Scientist: The target is the ApaG protein: MVQQVTNGIKISAKSTYNGILQQNNQLYYSFNYYISIENESQDTVKLTRRFWTIYDSLSNIDFVEGEGVVGQTPILRPKDQYTYRSNCFLSSTFGAMKGFYKMIDIHTQEEFLVAIPTFQLTTTPSLN

The starting antibody Fv, numbered sequentially along each chain, is: VH: QVQLVQSGAEVKKPGSSVKVSCKASGGSFSSATIHWVRQAPGQGLEWIGRIVPINDYTNYNQKFKGRATITADKSTSTAYMELSSLRSEDTAVYYCARDKKNSVGLLDYWGQGTLVTVSS VL: QIQLTQSPSSLSASVGDRVTITCSASSSVVLLYWYQQKPGKAPKAWIYYERPADSGVPSRFSGSGSGTDYTLTISSLQPEDFATYYCQQTTKKTWTFGGGTKVEIK

Computed backbone of the complex, before any changes:
């Protein structure tokens, strides 16, 4: 599990290997990733957009962006926590994800970025 | 199409003030963020400040705080930047710019620029 | 206040060359943007989030980096790519530009 704090917002990320999917004689490796978002600031903020960079050791870098996370645009008051799970498919047994969220301070309408720390996607369990 | 049209060039004396306008068309003005950026001759880009017209929220580069005033008029879709106590080093092209929708801080629409010359 | 230092300040290159421009931040940033500016024109948004800002930016341009160190790469320089390139970052309340890198014909 990796963690990073940006603008008082703590992001924790981890992944688990979830097995193989075969389509059209092509193997894909499925990974679940778990994100925890904790508001350690004194502001009330809304997560409005996500931006992912996906590294796959056998493929080009992929970029994904969209509104919210898992169909939601959560609002976090001071000390609130929001956790979600999603998945990612790779063509290889090793890759990584990183990115950022766009957030807005509800009261001031200030927009800001929150970094998502890089985490590995691997079929090999961590020894630590 | 988003377009930003700025007021014309100005020649000013040291110690005076200048007010540059930036009229926006296309897209929603009130929910946009309008930035002011200047470029002295042969020099790089320097951020002055920005305004969010929906609530008149402003932020300024500390270098210009106290001298720069950014305002917006939603009824005319026009932003303004006023710089006071002008000096010769304030001679520059002044740009307005608008952030890209769905980004934070990427300036994807720029005005044509307004040359402000400060000379005695 | 985060400072951005671009390197080099200028370079001369031939059509077809691979060109790399760097931007170093005084402290870690989340994301870095690149702009292209031609003489007498306003800057254009060019690289956003390690990718072209729009479909009009040729695929030969790419951005990379994280933390404090970022690069803009032109894989095969073309005549229309001779311009000045600026990096830019934003925090919650401030925007900062690098000093620029001028790419000239050799």
């Amino acid at each position: 599990m990796v963690q990073q704090v940006t603008n008082g917002i703590k992001i924790s990320a981890k992944s688990t290997y979830n097995g193989i999917l075969q389509q059209n004689n092509q193997l894909y490796y499925s990974f679940n990733y778990y994100i925890s978002i904790e508001n350690e600031s004194q502001d009330t903020v809304k997560l409005t957009r996500r931006f992912w960079t996906i590294y796959d050791s056998l493929s080009n870098i992929d970029f994904v962006e969209g509104e919210g996370v898992v169909g939601q645009t959560p609002i976090l008051r001071p000390k609130d926590q929001y956790t979600y799970r999603s998945n990612c498919f790779l063509s290889s047994t090793f890759g990584a994800m990183k990115g950022f969220y766009k957030m807005i301070d509800i009261h001031t309408q200030e927009e800001f970025l929150v970094a998502i720390p890089t985490f590995q996607l691997t079929t090999t369990p961590s020894l630590n | 199409q988003v377009q930003l049209v700025q007021s014309g060039a100005e020649v000013k004396k040291p110690g005076s003030s200048v007010k540059v306008s930036c009229k926006a068309s296309g897209g929603s003005f009130s929910s946009a963020t309008i930035h002011w950026v200047r470029q002295a001759p042969g020099q790089g880009l320097e951020w002055i400040g920005r305004i969010v017209p929906i609530n008149d929220y402003t932020n300024y580069n500390q270098k210009f705080k106290g001298r720069a005033t950014i305002t917006a008029d939603k009824s005319t879709s026009t932003a303004y930047m006023e710089l006071s106590s002008l000096r010769s080093e304030d001679t520059a092209v002044y740009y307005c710019a608008r952030d890209k929708k769905n980004s934070v801080g990427l300036l994807d629409y720029w005005g044509q620029g307004t040359l402000v010359t400060v000379s005695s | 206040q985060i400072q951005l230092t671009q390197s080099p300040s200028s370079l001369s290159a031939s059509v077809g060359d691979r060109v790399t421009i760097t931007c170093s931040a005084s402290s870690s940033v989340v994301l870095l943007y690149w702009y292209q500016q031609k003489p007498g024109k306003a800057p254009k948004a060019w690289i956003y989030y390690e990718r072209p800002a729009d479909s009009g930016v040729p695929s030969r341009f790419s951005g990379s980096g994280s933390g404090t160190d970022y690069t803009l790469t032109i894989s095969s320089l073309q005549p229309e790519d001779f311009a000045t390139y600026y990096c830019q970052q934003t925090t919650k309340k401030t925007w900062t530009f690098g000093g620029g890198t001028k790419v000239e014909i050799k």

All structures and binding effects here, however plausible, are computed rather than measured.

Would VH N102W with VL E50L help or hurt the interaction?

Colleague: Hurt, by prediction. VH Asn102 rests against target Arg49, while VL Glu50 touches target Phe63 and forms a salt bridge with Lys98. Leucine cannot keep that bridge, and tryptophan may be too bulky. The candidate has no reliable pose, so neither explanation is certain.

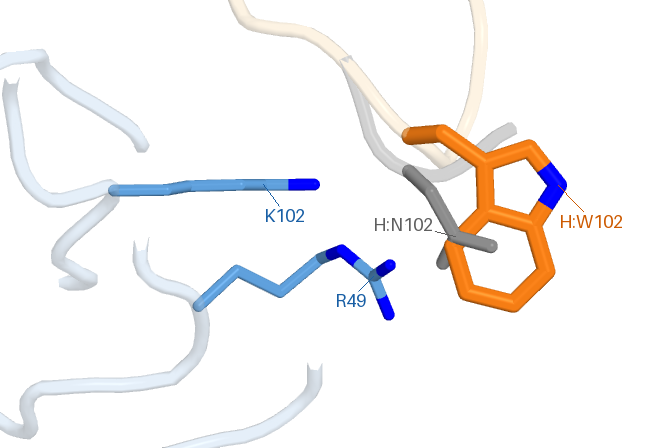
VH N102W near target Arg49 and Lys102, with the old side chain gray, the new one orange and target residues blue. These views use one predicted model apiece and draw its polar contacts as dashes; the discussion ignores those that don't recur across predictions.

Scientist: I need a binder at least as good as the running best. Does VH N102F and V104F with VL L31W clear that bar?

Colleague: No, it is predicted to fall far short. Besides the Arg49 contact, it alters VH Val104, nestled among target Lys102, Glu111, Phe112 and Leu113, and VL Leu31, against target Phe100 and Leu113. Three large aromatics may overcrowd these surfaces, though their placement is uncertain.

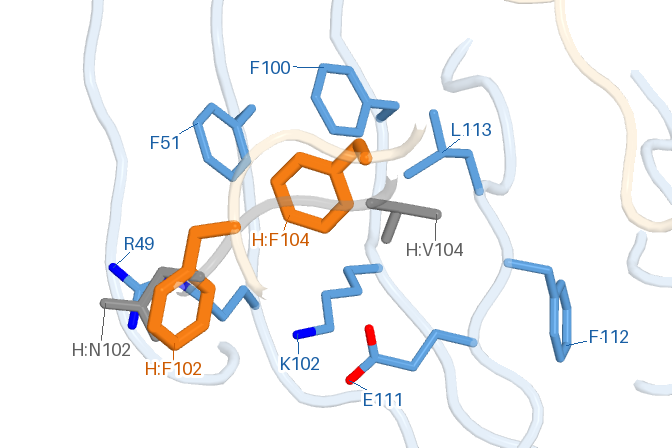
VH V104F and N102F with target residues including Arg49, Lys102 and Leu113.

Scientist: Tell me whether VH L106A gains or loses affinity.

Colleague: It gains predicted affinity and becomes the running best. Neither side chain at this CDR-H3 position steadily touches the target. Elsewhere, VH Arg50 and Val52 now meet target Glu110 and Gln109, and VH Asn55 hydrogen-bonds to the target's His107 backbone, while VH Val104 leaves target Lys102, Glu111 and Phe112. The smaller alanine may let the loops settle differently.

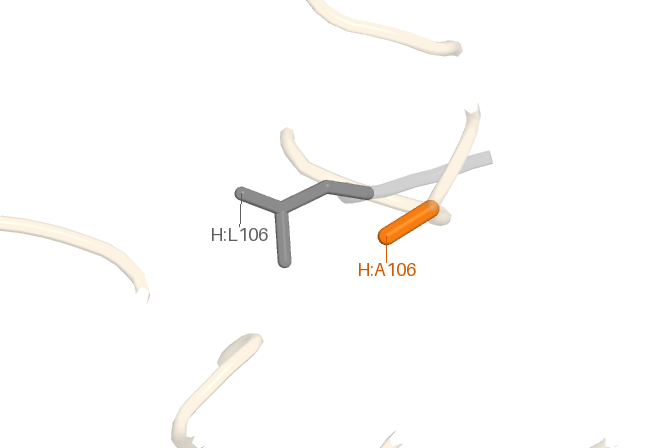
VH L106A, with no target residue close enough to draw.

Scientist: Is VL E50R neutral as far as binding goes?

Colleague: No, it is predicted to be severely detrimental. In the running best, this CDR-L2 glutamate hydrogen-bonds to target Tyr55 and pairs with Lys98. No dependable pose emerges with arginine, which would presumably repel that lysine. Losing the bridge also fits the earlier leucine result.

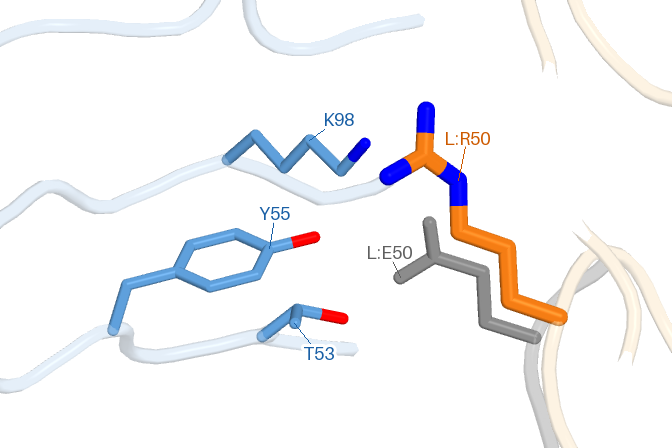
VL E50R laid onto the earlier pose, near target Thr53, Tyr55 and Lys98.

Scientist: Does the candidate with VL Y49Q and R51I outperform the running best?

Colleague: No, it is expected to underperform badly. VL Tyr49 hydrogen-bonds to target Lys98 and lies against it and Phe100. VL Arg51 leans on target Phe63 and pairs with Glu65. The new contacts are unresolved, but losing an aromatic ring and a complementary charge together is a plausible cause.

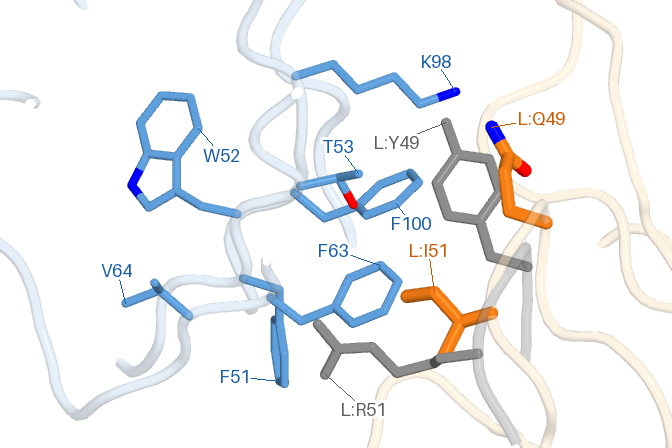
VL R51I and Y49Q near target Phe63, Lys98 and Phe100.

Scientist: Does VH P53V with VL R51K reduce affinity?

Colleague: No, it greatly raises predicted affinity, and both edits carry forward. VL Lys51 keeps arginine's contact with target Phe63 and its bridge to Glu65. VH position 53, in CDR-H2, has no steady target contact before or after. These contacts don't explain the gain, and neither edit can be credited alone.

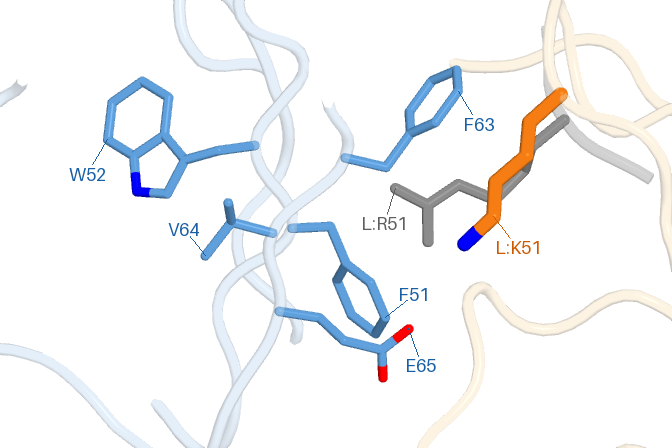
VL R51K near target Phe63 and Glu65.

Scientist: Would VL K92I help or hurt?

Colleague: Hurt, and heavily, in the prediction. This CDR-L3 lysine bridges to target Asp43 and Asp105 and lies along Phe112. Isoleucine is hydrophobic but offers those acids no partner, which probably explains the loss, although the candidate cannot be placed reliably.

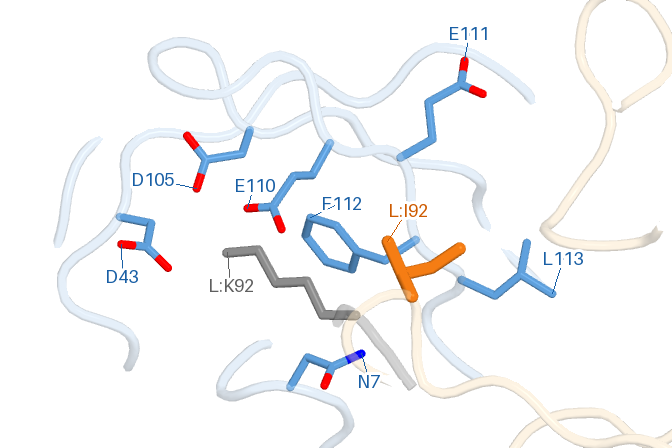
VL K92I laid onto the earlier pose, near target Asp43, Asp105 and Phe112.

Scientist: Is VH R50Y with VL K93T at least as good as the running best?

Colleague: No, its computed binding falls far short. VH Arg50 and VL Lys93 both form salt bridges with target Glu110, holding it from the two chains. The new arrangement is uncertain, but removing both positive charges likely leaves that glutamate uncompensated.

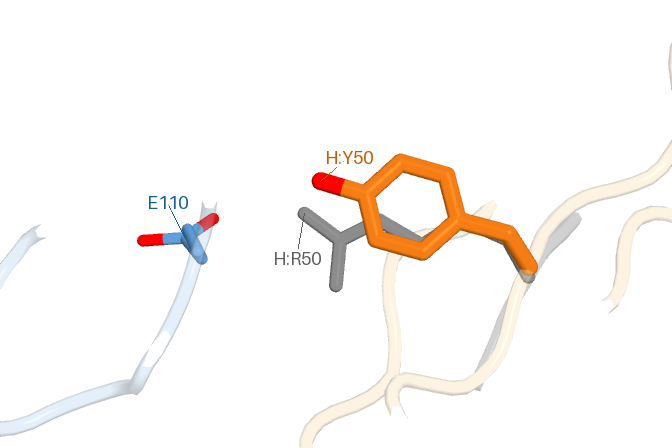
VH R50Y laid onto the earlier pose, beside target Glu110.

Scientist: Tell me whether VH Y57Q and S103D with VL Y49M gains or loses affinity.

Colleague: It loses predicted affinity. VH Tyr57 covers target Thr108 and Glu110, which glutamine only grazes. VL Tyr49 hydrogen-bonds to target Lys98, whereas methionine hardly reaches Lys98 or Phe100. VH Asp103 keeps serine's backbone hydrogen bond to target Lys102. The missing rings seem the likelier cause, though no edit is isolated.

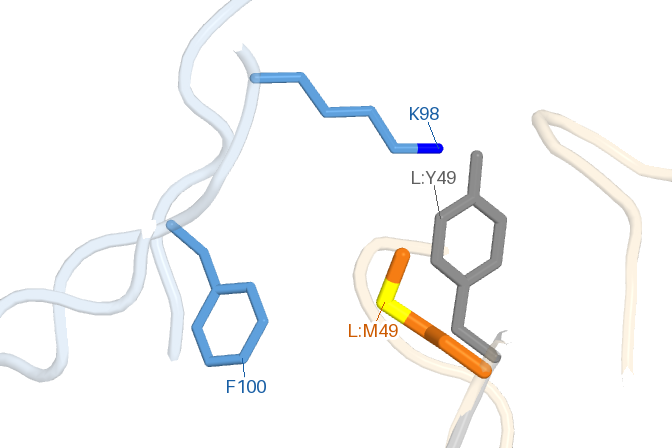
VL Y49M near target Lys98 and Phe100.

Scientist: Is VH N55D and Y57F with VL L31F a neutral change?

Colleague: No, it is modelled as highly detrimental, with no trustworthy pose. VH Asn55 hydrogen-bonds to the target's Thr108 backbone, and aspartate would bring negative charge near an acidic stretch. VH Phe57 lacks tyrosine's hydroxyl, and VL Phe31 may crowd target Phe100 and Leu113. Any of these could contribute.

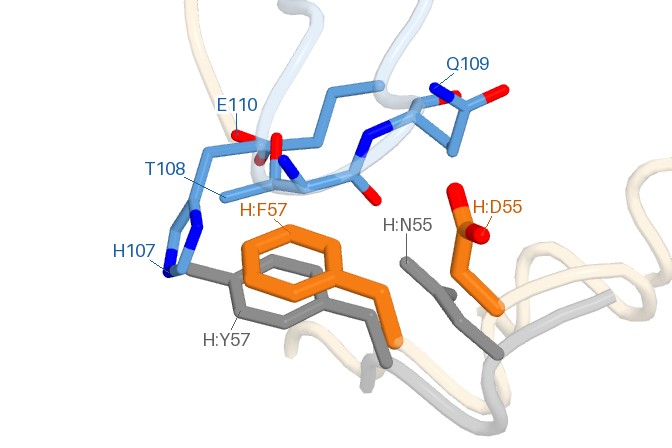
VH N55D and Y57F laid onto the earlier pose, near target His107 through Glu110.

Scientist: Does VH V52F with D99Y outperform the running best?

Colleague: No, it is predicted to underperform by a wide margin. VH Phe52 extends valine's contact with target Gln109 to Glu110, and VH Tyr99 replaces a like-charge encounter with target Glu111 by a hydrogen bond. Other contacts appear too, but VH Arg50 and VL Lys93 both lose their bridges to target Glu110. That loss seems to outweigh the additions.

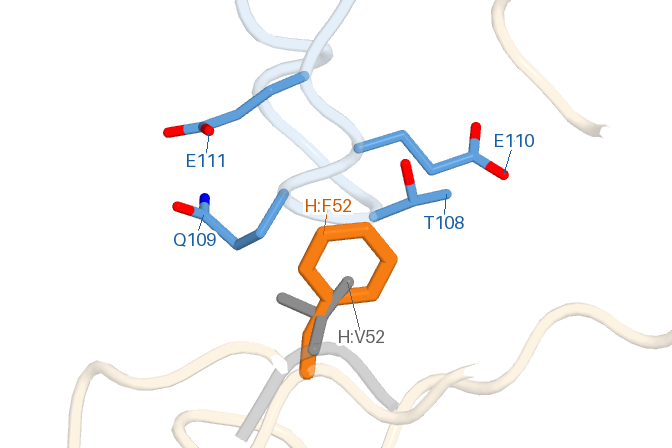
VH V52F near target Thr108 through Glu111.

Scientist: Does VH Y57F with S103L reduce affinity?

Colleague: Yes, predicted affinity drops sharply. VH Phe57 still covers target Thr108 and Glu110. VH Leu103 trades the backbone hydrogen bond to target Lys102 for contact with Phe51 and Phe100. Meanwhile, VH Val104 moves from target Phe51 to Lys102 and Glu111, and the VH Lys101 backbone bonds to target Lys102. This CDR-H3 rearrangement may be costly, as may the lost hydroxyl.

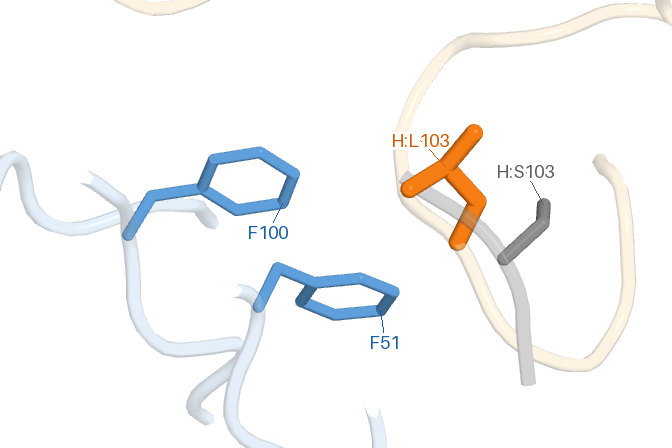
VH S103L near target Phe51 and Phe100.

Scientist: Would VH N55S and N102D with VL L31A help or hurt?

Colleague: Help, by prediction, and this becomes the running best. VH Asp102 stays against target Arg49 and adds a salt bridge. VH Ser55 keeps the bond to the target's Thr108 backbone and also touches Gln109. VL Ala31 retains target Phe100 but gives up Leu113. The new charge pair is an attractive explanation, but the gain belongs to the edits together.

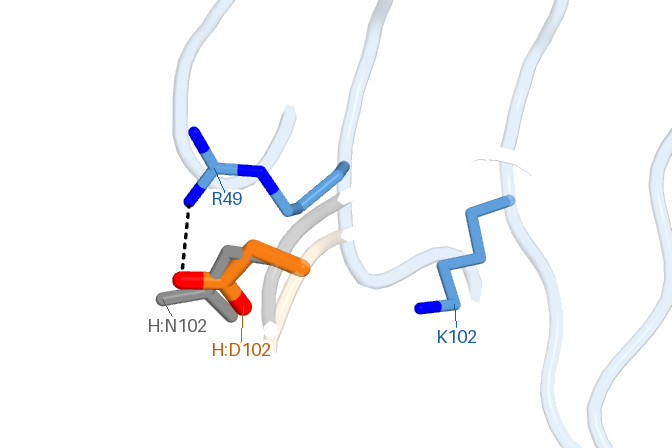
VH N102D near target Arg49 and Lys102.

Scientist: Does VH S55Q clear the bar set by the running best?

Colleague: Yes, it roughly matches it in predicted binding, though serine stays. Glutamine loses the backbone hydrogen bond but rests against target Thr108 and Gln109, suggesting that packing can stand in for that bond.

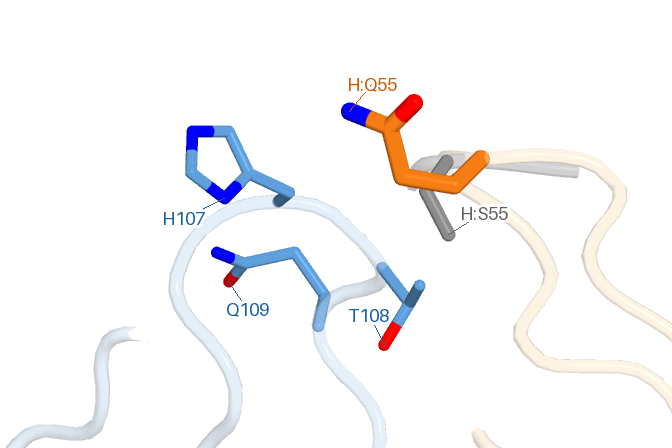
VH S55Q near target His107, Thr108 and Gln109.

Scientist: Which design is best overall?

Colleague: The one carrying VH P53V, N55S, N102D and L106A with VL L31A and R51K. It is predicted to bind far better than the start, with a confidently modelled interface: VH: QVQLVQSGAEVKKPGSSVKVSCKASGGSFSSATIHWVRQAPGQGLEWIGRIVVISDYTNYNQKFKGRATITADKSTSTAYMELSSLRSEDTAVYYCARDKKDSVGALDYWGQGTLVTVSS VL: QIQLTQSPSSLSASVGDRVTITCSASSSVVALYWYQQKPGKAPKAWIYYEKPADSGVPSRFSGSGSGTDYTLTISSLQPEDFATYYCQQTTKKTWTFGGGTKVEIK

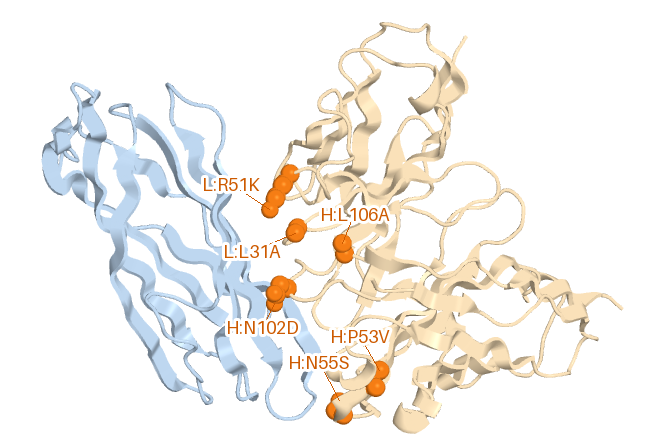
The final complex, with the target pale blue, the binder pale orange and side chains differing from the start as orange spheres.

Scientist: What does this target want from a binder?

Colleague: The predictions favor matched charges. On the positive side, VH Arg50 and VL Lys93 hold target Glu110, VL Lys92 meets target Asp43 and Asp105, and VL Lys51 meets target Glu65. On the negative side, VL Glu50 pairs with target Lys98, and VH Asp102 with target Arg49.

Around those pairs, they favor tyrosines at VH 57, over target Thr108 and Glu110, and at VL 49, over target Phe63 and Phe100. Compact side chains suit VH 104 and VL 30 and 31, against the target's Phe51, Phe100 and Leu113 surface. VH 55 suits a neutral polar residue, VH 103 serine, and VH 106 alanine.

They disfavor removing or reversing the paired charges, and adding bulk that disrupts the Glu110 bridges. Large aromatics at VH 102, VH 104 and VL 31 also look unfavorable, though that evidence comes only from combined edits.